The target is the MafI family immunity protein from Sphingomonas, and the binder is a nanobody. Every structure and binding effect below is a computed estimate, not a measurement, and would need an experiment to confirm it. Residues are numbered sequentially along each chain as shown.

Target sequence: MNDIAHRVRTLGLGFTDRIESWRLGFALEYIDFNELPLAFETLYTYIDEYSEKISSTEFRELNELSQLLNTPLNSVTRGGLTDLISDQD

Starting nanobody sequence: EVQLVESGGGLVQPGGSLRLSCAASGYTSSIIVMGWYRQAPGKGREFVAAIGRLDSTKYADSVKGRFTISRDNSKNTVYLQMNSLRAEDTAVYYCAAEVLRGGLREYWGQGTQVTVSS

## Variant 1: A50H

A50 sits in CDR2 of the nanobody. What happens when the starting design takes the mutation A50H?

Prediction: A50H is predicted to bind much more weakly, so the starting design remains the best design so far. A50 packs against the target's W22 and F26. With H50, the model no longer settles on a trustworthy arrangement of the two proteins. A likely reason is that histidine is too large and too polar for a spot filled by a small, nonpolar side chain.

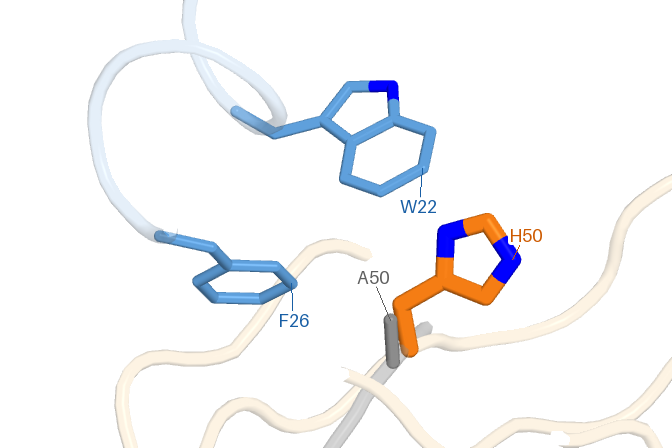
Close-up of A50H, with the old side chain in gray, the new one in orange and the target's W22 and F26 in blue. Only one of the repeated predictions is pictured each time, with dashes for its possible hydrogen bonds; the discussion ignores those that don't recur across predictions.

## Variant 2: R53H and L104F

This variant changes CDR2 and CDR3 of the starting design together, through R53H and L104F. Does the pair help or hurt?

Prediction: The pair comes out ahead in the prediction, and both mutations are carried forward in the best design so far. H53 still packs on the target's Y30, as R53 did. L104 touches Y46, E49 and Y50, whereas F104 touches T45, E49 and Y50. Nearby, the nanobody's L100 also gains contact with T42. The aromatic ring of F104 may suit this partly aromatic patch, but the pair was tried together, so neither mutation can claim the gain.

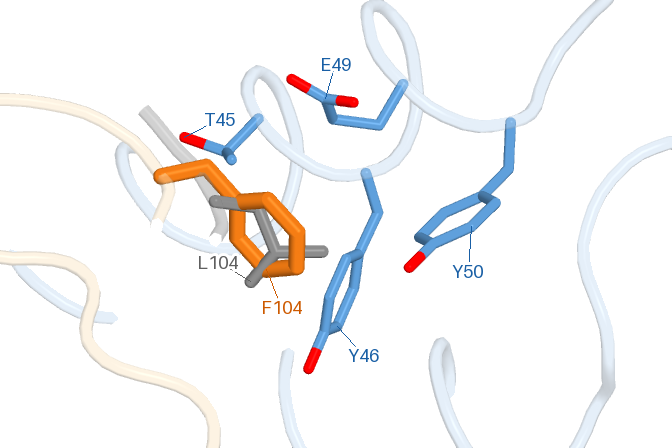
Close-up of L104F, with the target's T45, Y46, E49 and Y50.

## Variant 3: A50K and F104S

Position 50 in CDR2 changes again, now alongside position 104 in CDR3. How does the best design so far respond to A50K with F104S?

Prediction: Predicted binding is greatly reduced, and neither mutation is kept. A50 had packed on the target's W22 and F26, and F104 on T45, E49 and Y50. The model gives no reliable placement for the new complex, so no new contacts can be read from it. Both mutations swap a nonpolar side chain for a polar or charged one, which may be the trouble, though their shares cannot be separated.

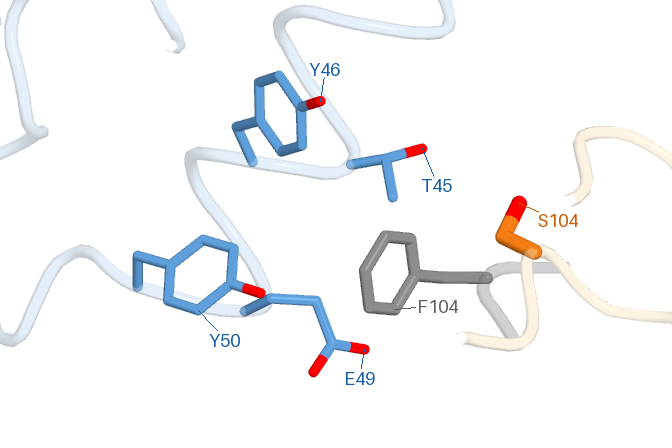
Close-up of F104S, with the variant laid onto the earlier design's pose and the target's T45, Y46, E49 and Y50 shown.

## Variant 4: F104H

Here position 104 in CDR3 changes alone. Can histidine, also a ring-bearing side chain, stand in for phenylalanine?

Prediction: F104H is predicted to impair binding, so F104 stays. The contacts alone do not explain this: H104 keeps the target's T45, E49 and Y50 and adds Y46. The one recorded loss is elsewhere, where the nanobody's E98 no longer packs on Y46. Perhaps the more polar ring of histidine is simply less at home here than that of phenylalanine.

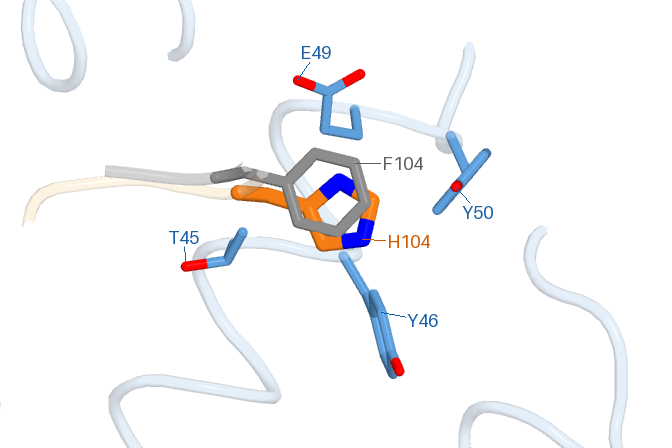
Close-up of F104H, with the target's T45, Y46, E49 and Y50.

## Variant 5: V33I and E106P

V33 lies in CDR1 and E106 near the end of CDR3. What is the combined effect of V33I and E106P on the best design so far?

Prediction: The predicted effect is strongly negative, and both mutations are dropped. I33 packs on the target's F26 just as V33 did. E106 makes only marginal contact with R23 and Y50 in the best design so far, and P106 makes no lasting contact at all. The nanobody's R101 gains a salt bridge with E41, while L100 loses its packing on T42 and T45. Removing a negative charge near the positive R23 may contribute, but the pair leaves the cause open.

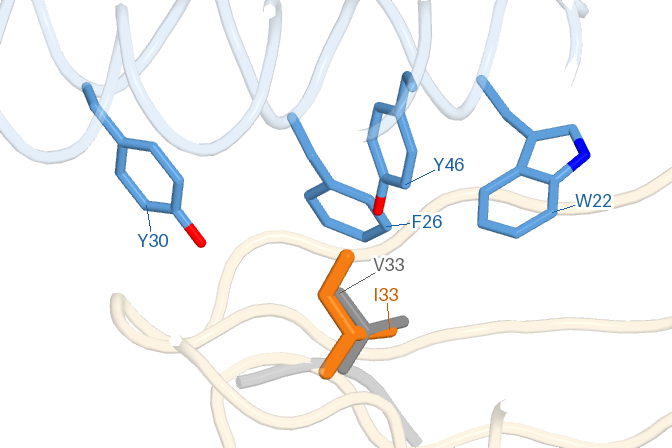
Close-up of V33I, with the target's W22, F26, Y30 and Y46.

## Variant 6: E98M and F104M

Two CDR3 positions become methionine, a flexible and uncharged residue. Where does that leave the best design so far?

Prediction: This variant comes out far behind in the prediction, and E98 and F104 are retained. E98 forms a salt bridge with the target's R23 and a hydrogen bond to Y46, while M98 can only pack, on W22 and Y46. M104 touches T45 and Y46 but loses E49 and Y50. New hydrogen bonds, from H53 to Y30 and from the backbone of G102 to N74, do not make up the difference. The lost charge pairing with R23 is a plausible cause, though F104M may share the blame.

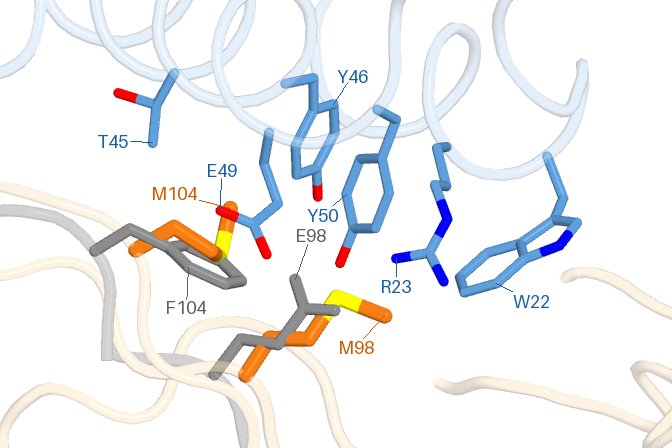
Close-up of E98M and F104M, with the target's W22, R23, T45, Y46, E49 and Y50.

## Variant 7: V33K

The mutation V33K puts a long, positively charged side chain into CDR1. Is that a good trade for valine?

Prediction: V33K is predicted to bind much more weakly, so V33 stays. K33 actually packs on more of the target, reaching W22 as well as F26, and the nanobody's H53 gains a hydrogen bond to Y30. But K33 also brings its positive charge close to the target's R23, and repulsion between the two probably outweighs the added contact.

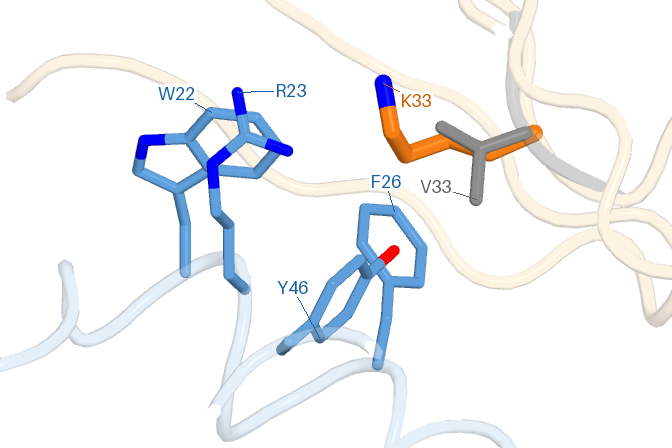
Close-up of V33K, with the target's W22, R23, F26 and Y46.

## Variant 8: F104N

Position 104 in CDR3 is tested alone once more, this time with a smaller polar residue. What does F104N do?

Prediction: Predicted binding is reduced, and the best design so far is unchanged. F104 packs on the target's T45, E49 and Y50, whereas N104 holds on to none of them. Neighbors reach in instead: R101 forms a salt bridge with E41, and R105 forms one with E49 while packing on T45. These new charge pairs apparently do not replace what the nonpolar ring supplied.

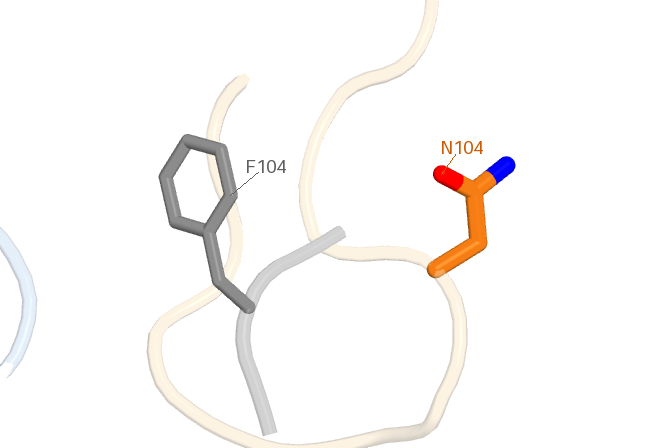
Close-up of F104N, with the old binder laid onto the new pose and no target residue close enough to be drawn.

## Variant 9: H53S and K58L

Both mutations fall in CDR2. Does the best design so far tolerate H53S together with K58L?

Prediction: The two together are predicted to impair binding severely, so H53 and K58 remain. S53 trades packing on the target's Y30 for a hydrogen bond to it. L58 still packs on W22 and F26 but loses G25. Leucine also removes a positive charge from the neighborhood of the negative E29, which may matter, although this pair cannot show which mutation does the harm.

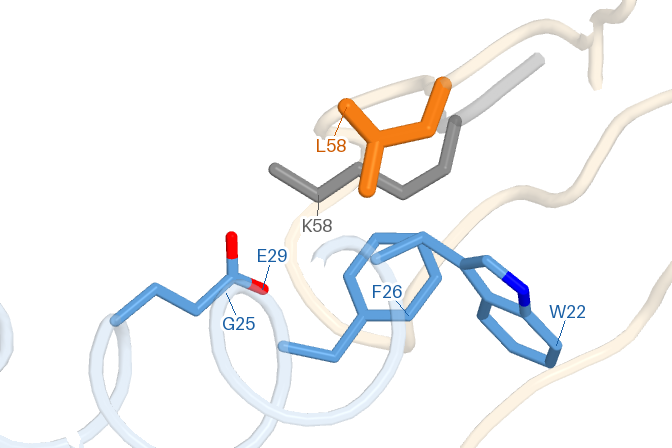
Close-up of K58L, with the target's W22, G25, F26 and E29.

## Variant 10: H53Q and G103R

Position 53 in CDR2 changes again, joined by G103R in CDR3. How does this pair compare with the best design so far?

Prediction: The variant is predicted to bind more tightly, and H53Q and G103R join R53H's successor position and L104F in the best design so far, which now carries Q53, R103 and F104. Q53 makes a hydrogen bond to the target's Y30 where H53 packed on it. G103 was only marginally near N74, and R103 makes no lasting contact. Elsewhere, L54 gains E29 and F104 gains Y46, while L100 loses T42. The polar glutamine may suit Y30's hydroxyl group, but the gain belongs to the pair.

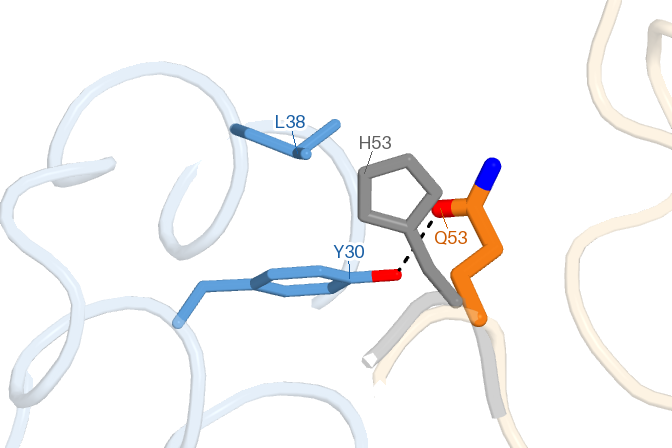
Close-up of H53Q, with the target's Y30 and L38.

## Variant 11: L54R and L100I

L54 is in CDR2 and L100 in CDR3. Would a new charge at 54 and a reshaped side chain at 100 help?

Prediction: L54R with L100I comes out behind in the prediction, and both leucines stay. R54 gains a salt bridge with the target's E35 and keeps F33, but gives up packing on E29 and Y30. I100 keeps T45 and loses E41. The nanobody's K58 picks up a salt bridge with E29. It seems that the added charge pairs do not repay the lost packing, though the two mutations cannot be judged separately.

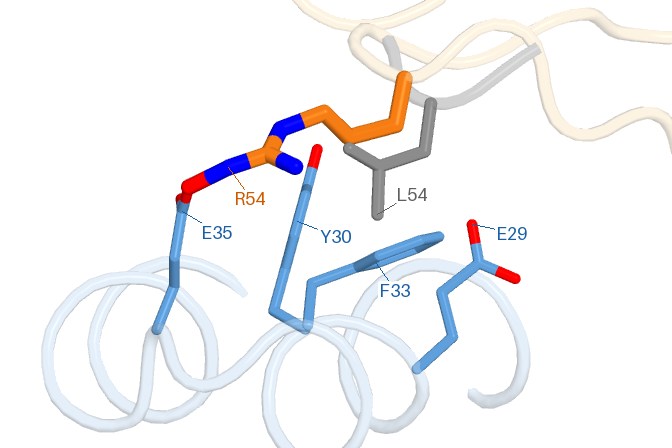
Close-up of L54R, with the target's E29, Y30, F33 and E35.

## Variant 12: S56R and F104L

S56R enlarges a CDR2 residue, while F104L restores the starting residue in CDR3. What is the net effect?

Prediction: Predicted binding is greatly reduced, and neither mutation is kept. S56 makes one hydrogen bond to the target's E29. R56 does far more: a salt bridge with E29, hydrogen bonds to Y30 and the backbone of F26, and packing on F26, Y30 and F33. L104 keeps Y46, E49 and Y50 but loses T45, and L54 lets go of E29 and Y30. The loss of the aromatic ring at 104 may weigh heavily, yet the contacts do not settle it.

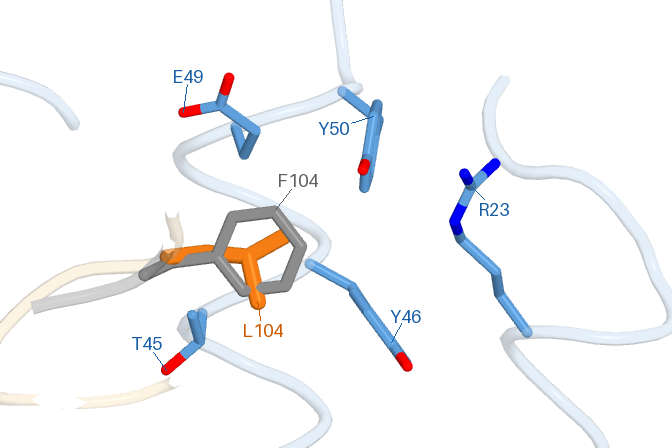
Close-up of F104L, with the target's R23, T45, Y46, E49 and Y50.

## Variant 13: S56R and E98D

S56R returns, now paired with E98D, which keeps the negative charge in CDR3 on a shorter side chain. Does this pairing fare better than the best design so far?

Prediction: The predicted effect is negative, so S56 and E98 stay. R56 forms a salt bridge with the target's E29 and packs on E29, F26 and F33. D98 keeps every recorded contact of E98: the salt bridge with R23, and the hydrogen bond and packing on Y46. L54 again loses E29 and Y30. The contacts do not clearly explain the result; aspartate's shorter reach may make its contacts less favorable.

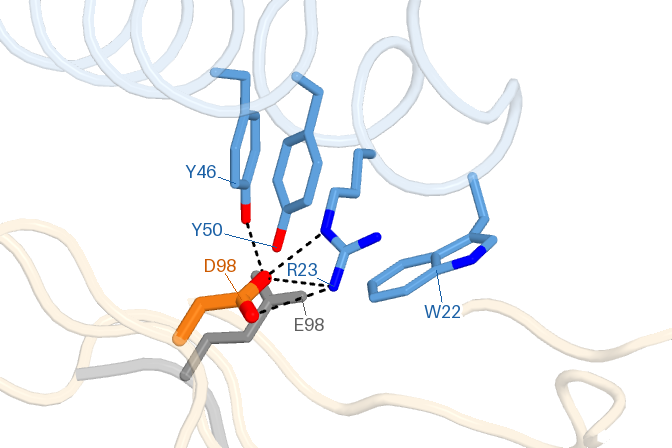
Close-up of E98D, with the target's W22, R23, Y46 and Y50.

## Variant 14: S56L

Position 56 in CDR2 now changes alone, to a nonpolar residue. What does S56L do?

Prediction: Binding is predicted to improve, and S56L enters the best design so far. The hydrogen bond from S56 to the target's E29 disappears, but L56 packs on F26, E29, Y30 and F33. Q53 shifts too, packing on Y30 and L38 and bonding to Y30 through its backbone, while L54 keeps only F33. Leucine's nonpolar side chain probably suits the nonpolar F26 and F33.

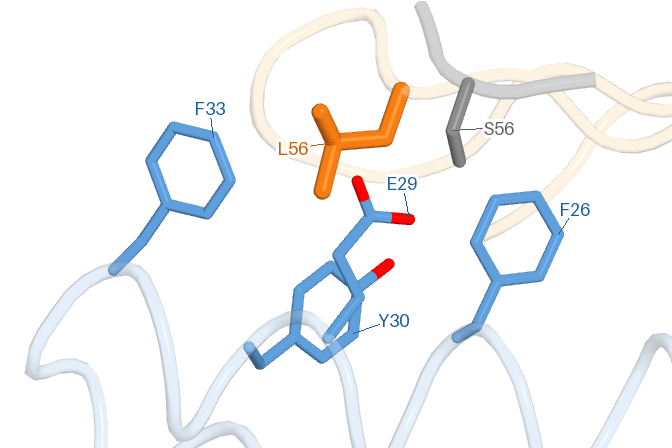
Close-up of S56L, with the target's F26, E29, Y30 and F33.

## Variant 15: V33W

The mutation V33W places a large aromatic side chain in CDR1. Does the extra bulk pay off?

Prediction: V33W is predicted to bind much more weakly, leaving V33 in place. V33 packs on the target's W22 and F26. W33 keeps W22 and gains a hydrogen bond to Y46, but loses F26. The nanobody's E98 gains a hydrogen bond to Y50 and stops packing on Y46. Tryptophan is probably too bulky for this spot.

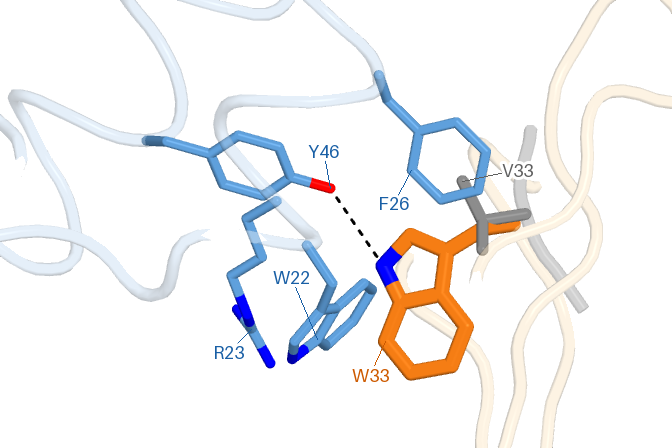
Close-up of V33W, with the target's W22, R23, F26 and Y46.

## Variant 16: K58E and F104D

Each mutation introduces a negative charge, one in CDR2 and one in CDR3. How does the best design so far take them?

Prediction: Together they come out far behind in the prediction, and K58 and F104 stay. K58 packs on the target's W22, G25 and F26 and forms a salt bridge with E29. E58 keeps the packing but sets its negative charge close to that of E29. D104 loses all of F104's contacts, although R105 gains a salt bridge with E49 and E106 a hydrogen bond to Y50. Repulsion at E29 is a likely factor, with F104D a possible partner in the loss.

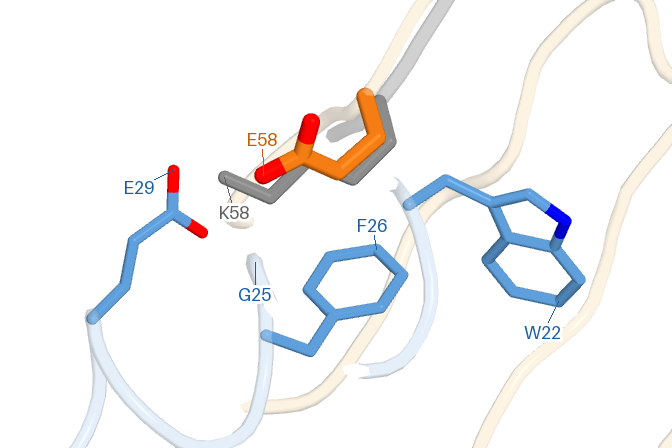
Close-up of K58E, with the target's W22, G25, F26 and E29.

## What this target wants from a binder

The overall best is the design reached with S56L. It differs from the start by R53Q, S56L, G103R and L104F, and is predicted to bind much more tightly than the start.

Final nanobody sequence: EVQLVESGGGLVQPGGSLRLSCAASGYTSSIIVMGWYRQAPGKGREFVAAIGQLDLTKYADSVKGRFTISRDNSKNTVYLQMNSLRAEDTAVYYCAAEVLRGRFREYWGQGTQVTVSS

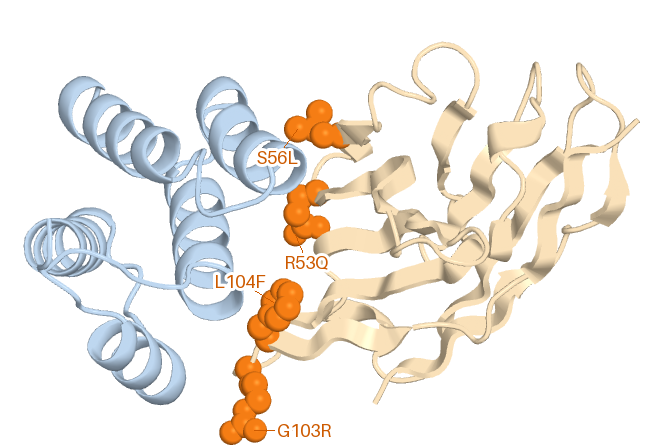
The whole final complex, with the target in pale blue, the binder in pale orange and the side chains that differ from the start as orange spheres.

The predictions favor a compact, nonpolar center facing the target's W22 and F26. A50 should stay small: histidine alone fails there, and lysine fails in a pair. V33 is best left as valine, since lysine and tryptophan each fail alone; isoleucine was tried only beside E106P, so its own effect is unknown.

Around F26, Y30 and F33, a nonpolar residue at 56 is favored, with leucine helping on its own. Arginine there appears only in losing pairs, despite its many contacts. L54 also looks worth keeping, though its one replacement came with L100I. Position 53 accepts some variety, and glutamine is the choice in the final design, but its separate contribution is untested.

Against T45, Y46, E49 and Y50, the predictions favor phenylalanine at 104. Histidine and asparagine each weaken predicted binding alone, and serine, methionine, leucine and aspartate all appear in losing pairs.

Charge should complement the target: negative near R23, as with E98 and E106, and positive near E29, as with K58. The replacements at these three positions were all tested in pairs, so that advice is less certain. What to avoid is a positive charge at 33, bulk at 50, and the assumption that more contacts or a new salt bridge must mean tighter predicted binding. R103 touches nothing steadily, and its value remains unresolved.